The target was the regulatory protein RecX from Taylorella.

Target sequence: MEVNLKHKAISLLSRREHSAFELTSKLSRYTDNQDEIEETISYLQKVDLQSDLRFLEFFIRTHASKWGKSKIKQALKEHKLSEDILTNFDRYFDIDEYELAKSIWMSKFKGEKSSDIKTKSKQYRFLLSRGFTSEIIRKVID

Starting minibinder: QRELLEKILEFLFKLLVKLSEKKDKNGSKYNPQVDSIKQAILKLYKLMYADEEEDEEDKKDDKKFFGGDSSDDEEEEEEEEEEEEE

This is the structural model for those sequences.
């Protein structure tokens, strides 16, 4: 009865920005008709209700408080953004990664510096998993 | 009832389409009202369908998108860590 792809897509977009890839994936749960999905996405892009560029800015803003550049870029790969869009990454990622990593480290480990190799390895792996470079991590832990 | 809101929404969509076409055909880069119309559409949509149950898969996708409860990649710490920070 309410099997209108436009309705579902706009409902999703009303909650947050979506990439065209993510929106396509969600709409595929409601139909196997790829032509109808493509028509829906094309319409939303034509009227600028869906934009991969706005999605990129939103994604970076959402994650830049907890992830380093590398992890954000890796997670963005799932969204199949074009290279033309991705060249805008550095425009929206303007964060001092050292200060971010230090803030996250202070929050997780209470600022506890240690000469113990196991403790340092644990802290190192944690920050690495958050997408910080080895150079930055060493500055924070050491 | 909802019928009036649906008519308003339909009008806003027709206006948005017309403004988008006019912008392309007239060489104008943008119409300042387009952003306001888009925001009105999204806000009206949210109000009209706020009482619809969210799809469980959508709730799950949003939790994953925003980082959830740390079950993303921190749990790759093995036995030595004892998963102490679950």
């Amino acid at each position: 009865m309410e099997v209108n792809l436009k309705h579902k897509a706009i409902s999703l977009l009303s909650r947050r920005e979506h990439s065209a890839f993510e929106l396509t994936s969600k709409l595929s749960r409601y139909t196997d008709n790829q032509d109808e999905i493509e028509e829906t996405i094309s319409y939303l892009q034509k009227v600028d209700l869906q934009s991969d560029l706005r999605f990129l800015e939103f994604f970076i803003r959402t994650h830049a408080s907890k992830w380093g550049k590398s992890k954000i870029k890796q997670a963005l790969k799932e969204h199949k953004l074009s290279e033309d869009i991705l060249t805008n990454f550095d425009r929206y990622f303007d964060i001092d990664e050292y200060e971010l990593a230090k803030s996250i480290w202070m929050s997780k480990f209470k600022g506890e510096k240690s000469s113990d190799i196991k403790t340092k390895s644990k802290q190192y792996r944690f920050l690495l998993s958050r997408g910080f470079t080895s150079e930055i991590i060493r500055k924070v832990i050491d | 009832q909802r019928e009036l809101l649906e008519k308003i929404l339909e009008f806003l969509f027709k206006l948005l389409v017309k403004l988008s076409e006019k912008k392309d055909k007239n060489g104008s880069k943008y119409n300042p009202q387009v952003d306001s119309i888009k925001q009105a559409i999204l806000k009206l949509y949210k109000l009209m369908y706020a009482d619809e149950e969210e799809d469980e898969e959508d709730k799950k996708d949003d939790k994953k998108f925003f980082g959830g409860d740390s079950s993303d990649d921190e749990e790759e710490e093995e036995e030595e860590e004892e998963e102490e920070e679950e």

All structures and binding effects described here come from computation, not from measurement.

The first mutant combined L16F, L42H and Y45L, and predicted binding was reduced relative to the starting design, which remained the baseline. In the binder's second helix, Y45 had hydrogen-bonded to target H7 and lain across I10 and S11, whereas leucine reached only I10. H42 gained a hydrogen bond to the target's V47 backbone but gave up L13 and S14, and F16, in the first helix, lost target L49. The binder also shifted. Thinner nonpolar contact was a plausible cause, though no single edit could be blamed.

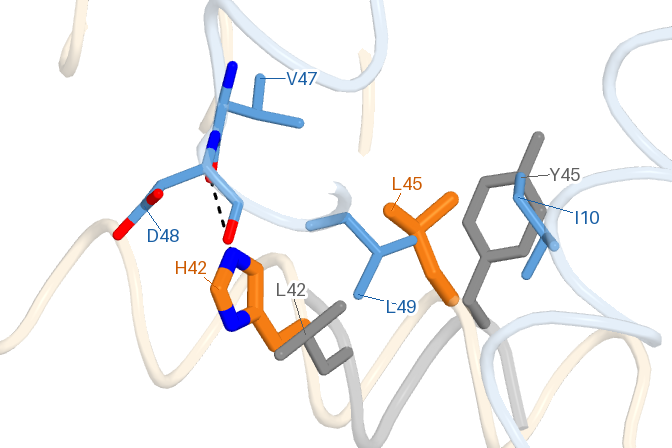
Y45L and L42H near target I10, V47, D48 and L49, with the old binder laid onto the new pose, old side chains gray, new ones orange and target residues blue. Each close-up shows one of several predicted models, with close polar atoms joined by dashes; the text counts only contacts that most of the models share.

E52L, late in the second helix, also reduced predicted binding. The glutamate had made no persistent contact with the target, and the leucine mutant could not be placed with confidence, so the contacts offered no explanation.

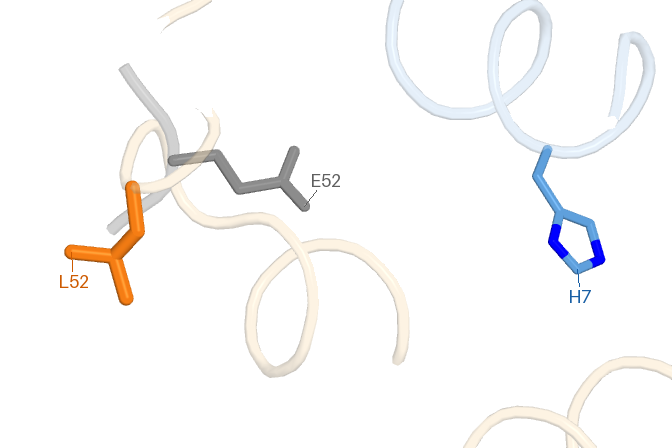
E52L with target H7.

With D73Q, predicted binding was unchanged. Neither side chain at this third-helix position held on to the target, so there was apparently little to lose with the charge.

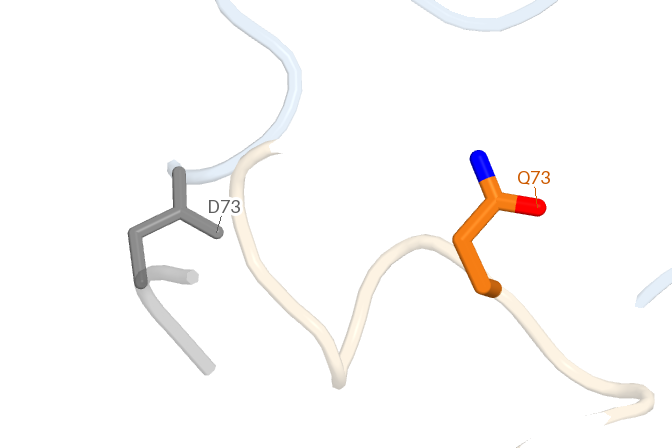
D73Q, with the old binder laid onto the new pose and no target residue near enough to draw.

D73L likewise left predicted binding unchanged. The pose moved, but leucine found no lasting partner either, and the baseline kept its aspartate.

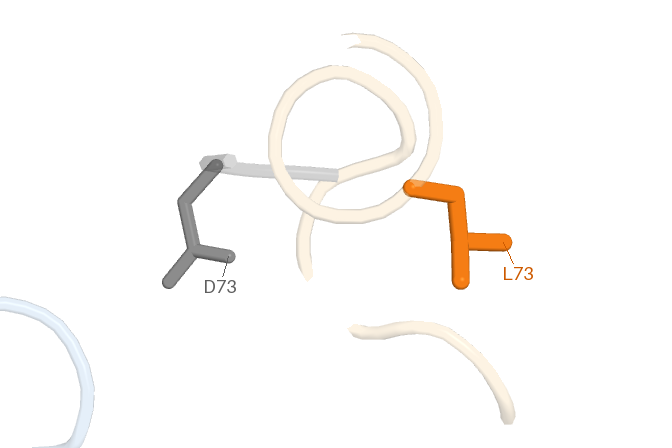
D73L, with the old binder laid onto the new pose and no target residue within drawing range.

Together, F65M, F66T and E77D left predicted binding about the same. The two third-helix phenylalanines had covered a largely aromatic target patch of F55, F58, F59, T62 and R16. M65 and T66 kept R16, F58 and F59 between them but lost F55, T62 and backbone hydrogen bonds to target H63 and K66. Position 77 stayed out of contact. Smaller side chains seemed to cover the patch adequately.

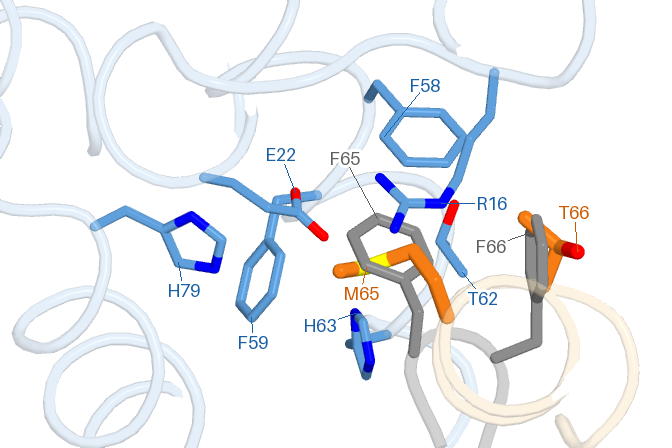
F65M and F66T among target R16, F58, F59, T62 and H63.

K38R improved predicted binding and became the new baseline. In the second helix, the lysine had formed a salt bridge with target D48 and leaned against L49, close to the like-charged R54. Arginine bridged to target E17 instead and lay against both L49 and R54. As the pose adjusted, binder V34 met target D48 and binder E52 hydrogen-bonded to target H7. Arginine's longer reach and flat guanidinium group, which can stack on another arginine despite the shared charge, may have suited this mixed surface.

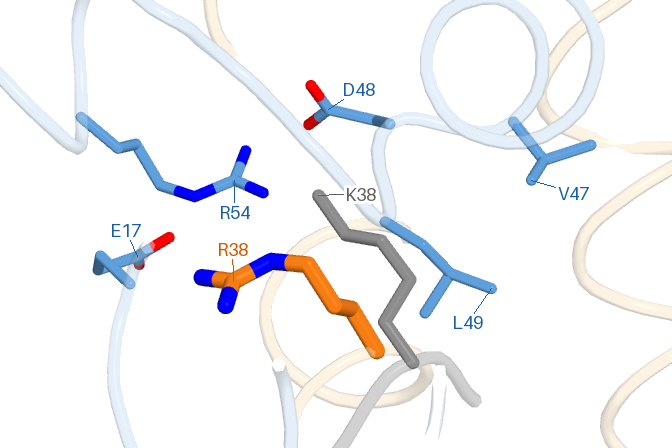
K38R beside target E17, D48, L49 and R54.

Predicted binding was unchanged by E57K, a charge reversal early in the third helix. The glutamate had only grazed target R29, and the lysine rested against it, positive beside positive. A new salt bridge from binder D62 to target K26 may have offset any repulsion.

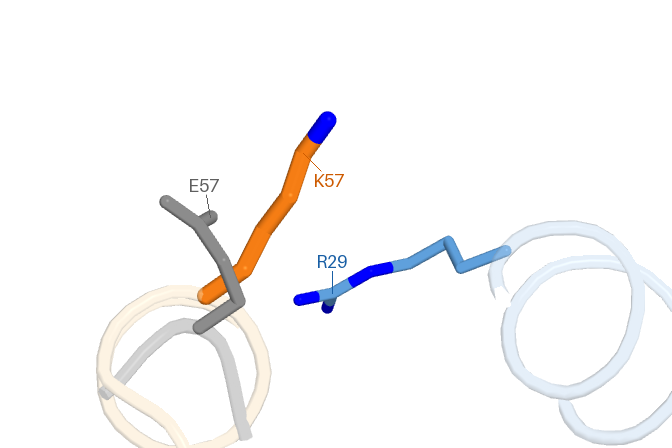
E57K next to target R29.

Y45F made no real difference to predicted binding and was not kept. Removing the hydroxyl went with the loss of hydrogen bonding to target H7, but the ring still covered H7, I10 and S11. The ring therefore appeared to be the useful part of the tyrosine.

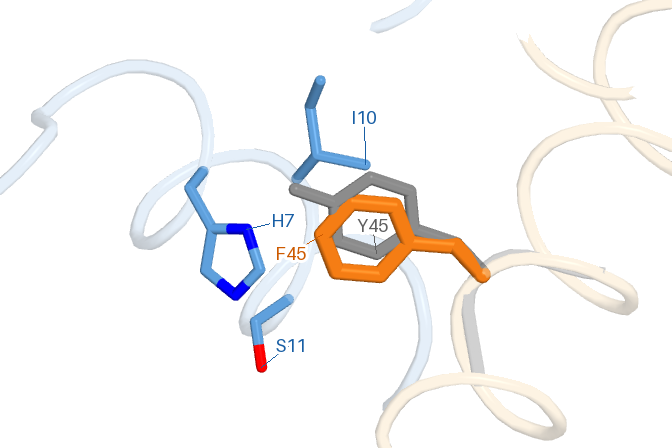
Y45F against target H7, I10 and S11.

The mutant carrying L16V, K46I and E75A showed greatly reduced predicted binding. L16 had nestled against target V47 and L49, while the shorter valine merely brushed D48. In the second helix, K46 had only skimmed target S14, but isoleucine pressed against I10 and S11. The pose shifted, with binder F13 leaving target I10 and binder Y45 leaving S11. Position 75 made no stable contact either way. Shortening one side chain and crowding the neighbors of another may both have unsettled the nonpolar interface.

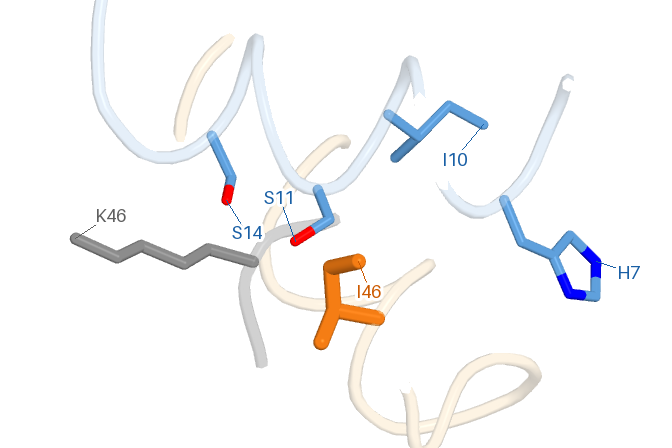
K46I near target H7, I10, S11 and S14, with the old binder laid onto the new pose.

For L16Q, D61S and E75I together, predicted binding was unchanged. Glutamine lost target L49 but stayed against V47 and hydrogen-bonded to its backbone, suggesting that position 16 could accept a polar residue of sufficient reach. In the third helix, S61 gave up the salt bridge to target R29, which binder D55 took over, and I75 found target F126. Binder F65 came away from target R16, F55 and F58, so gains and losses may have cancelled.

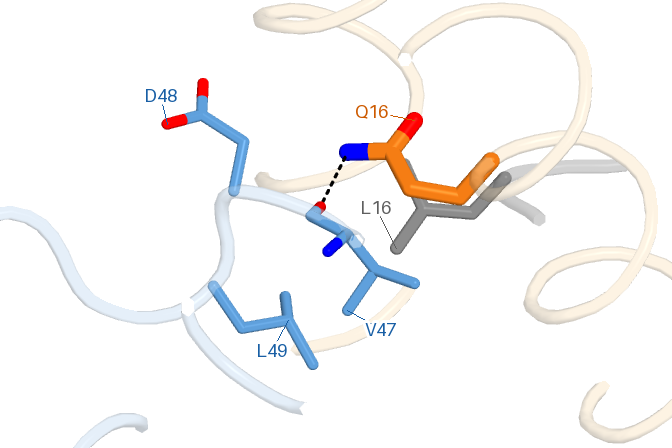
L16Q beside target V47, D48 and L49.

Combining Y45F, D61E and E77K again left predicted binding where it was. F45 kept the ring contacts without the hydrogen bonds. E61 preserved the aspartate's contact with target K26 and its salt bridge to R29, although it approached the like-charged E22. K77 lost only a faint contact with target K122. Most of the interface chemistry was thus conserved.

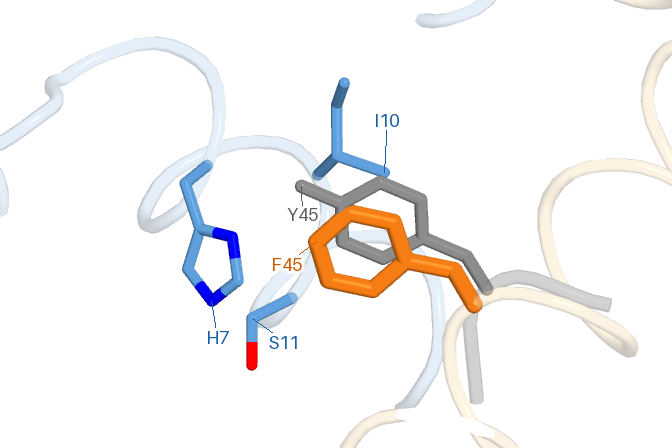
Y45F alongside target H7, I10 and S11.

L42F reduced predicted binding. Leucine had fitted among target L13, S14 and L49, and phenylalanine kept these contacts while adding I10. However, binder Y45 lost target S11 and a hydrogen bond to H7, and binder V34 parted from target D48. Although some contacts formed elsewhere, the larger ring probably disturbed the seating of the second helix.

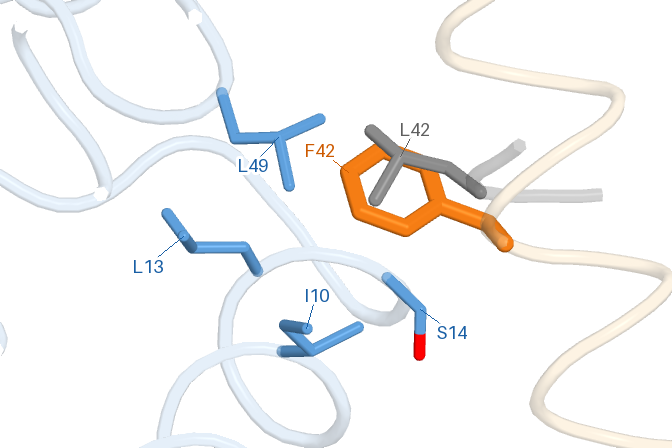
L42F among target I10, L13, S14 and L49.

Predicted binding was sharply reduced with F13A, K23E and F65L. In the first helix, F13 had spanned target I10 and L49, whereas alanine touched only V47. E23 lost the lysine's salt bridge to target D48, and L65 made only glancing contact with target R16, E22 and H63. The binder shifted, pulling its L16 off target V47 and L49. Since weakened contacts at position 65 had been tolerated earlier, the first-helix edits were the likelier cause, but none was tested alone.

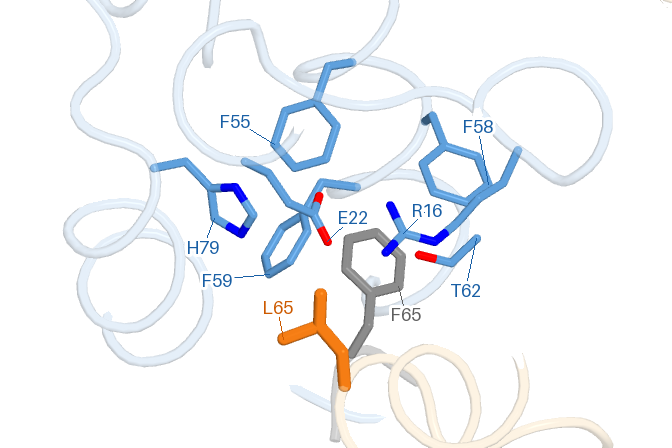
F65L near target R16, E22, F55, F58 and F59.

Y49F, in the second helix, left predicted binding unchanged. Either ring rested on target H7, so the hydroxyl seemed dispensable here too.

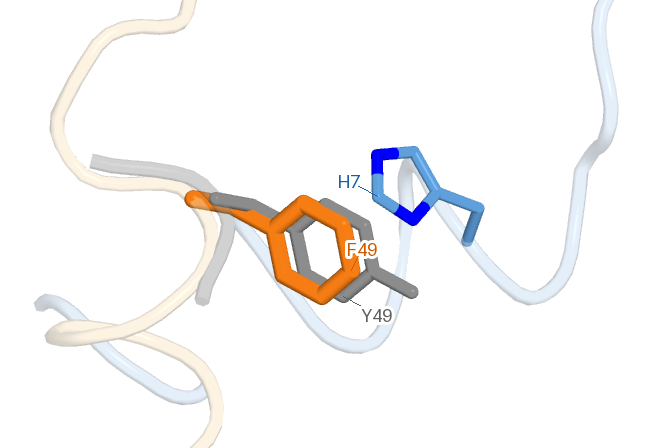
Y49F beside target H7.

With Y49A, E54Q and E74Q, predicted binding was reduced. Alanine could not replace the ring against target H7 and only brushed R15, and binder E52 lost its hydrogen bond to H7. Q54, in the loop after the second helix, still lay along target R15 but no longer offered it an opposite charge. Position 74 had no steady partner before or after. Uncovering H7 was a reasonable explanation, though the lost charges could also have contributed.

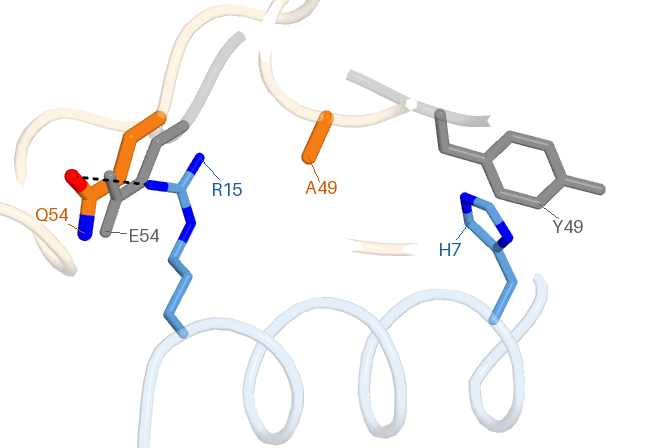
E54Q and Y49A with target H7 and R15.

S20V, Y45F and E53Y together improved predicted binding, and all three passed into the baseline. Valine kept the serine's contact with target V47, now with a nonpolar side chain, and F45 still covered target H7, I10 and S11. At the end of the second helix, E53 had had no lasting partner, but tyrosine lay against target H7, K8 and S11 and hydrogen-bonded to H7 and, through a backbone interaction, to K8. Binder Y49 and E52 let go of H7, while binder D61 traded target R29 for R16. Because Y45F alone had been neutral, the new tyrosine contacts were an attractive explanation, but their effect could not be separated from that of S20V.

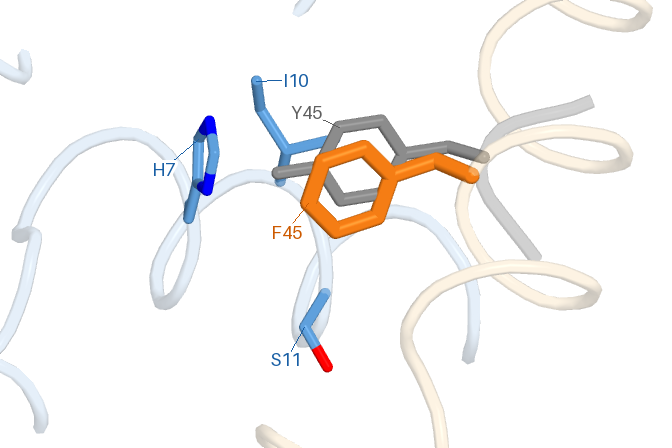
Y45F with target H7, I10 and S11.

Predicted binding was unchanged with D61E. The aspartate had bridged to target R16 and K26 while sitting near the acidic E22. The longer glutamate paired with K26 and R29 instead, apparently an even exchange on this basic surface.

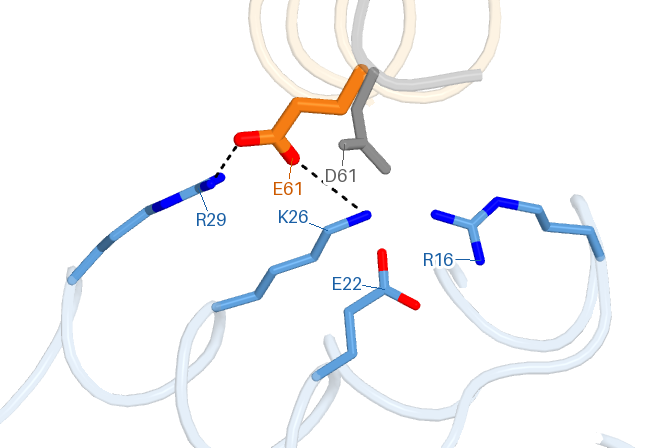
D61E among target R16, E22, K26 and R29.

D69G also left predicted binding essentially unchanged. Glycine removed a third-helix hydrogen bond to target W67 and a salt bridge to R130. These may have been worth little, as is common for polar contacts that compete with water.

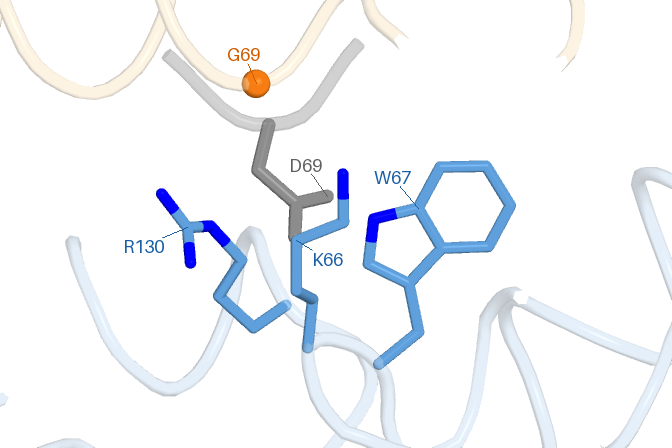
D69G near target K66, W67 and R130.

The best design overall carried S20V, K38R, Y45F and E53Y. Its predicted binding was greatly improved over the start, and its interface was modelled with confidence.

Final sequence: QRELLEKILEFLFKLLVKLVEKKDKNGSKYNPQVDSIRQAILKLFKLMYADEYEDEEDKKDDKKFFGGDSSDDEEEEEEEEEEEEE

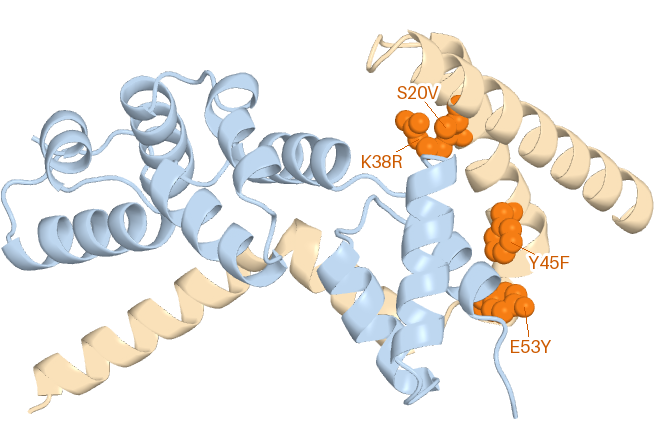
The whole final complex, with the target pale blue, the binder pale orange and side chains that differ from the start as orange spheres.

The predictions favored a binder whose first two helices fitted closely over the target's I10, L13, V47 and L49. Binder F13, L16 and L42 supplied that nonpolar cover, with V20 alongside. Leucine was preferred to phenylalanine at 42, and mutants that included alanine at 13, or valine at 16 with isoleucine at 46, fared worst. Along target H7, K8 and S11, the favored arrangement was an aromatic ring at 45, with or without a hydroxyl, and a tyrosine at 53, though the latter was never tested alone. Position 49 accepted either ring, while leucine at 52 was disfavored for reasons that stayed unclear.

Near target D48, the predictions favored positive charge. Arginine at 38 was the only edit to improve predicted binding on its own, and in the final model both it and binder K23 formed salt bridges with D48. The binder's acidic loop and third helix complemented target K8, R15, R16, K26 and R29, and its F65 and F66 covered the patch around target F58. That third helix was forgiving, tolerating changes at 57, 61, 69 and 73 and the methionine and threonine pair at 65 and 66. What the predictions chiefly discouraged was disturbing the snug fit of the first two helices, whether by removing their large nonpolar side chains or by forcing in extra bulk.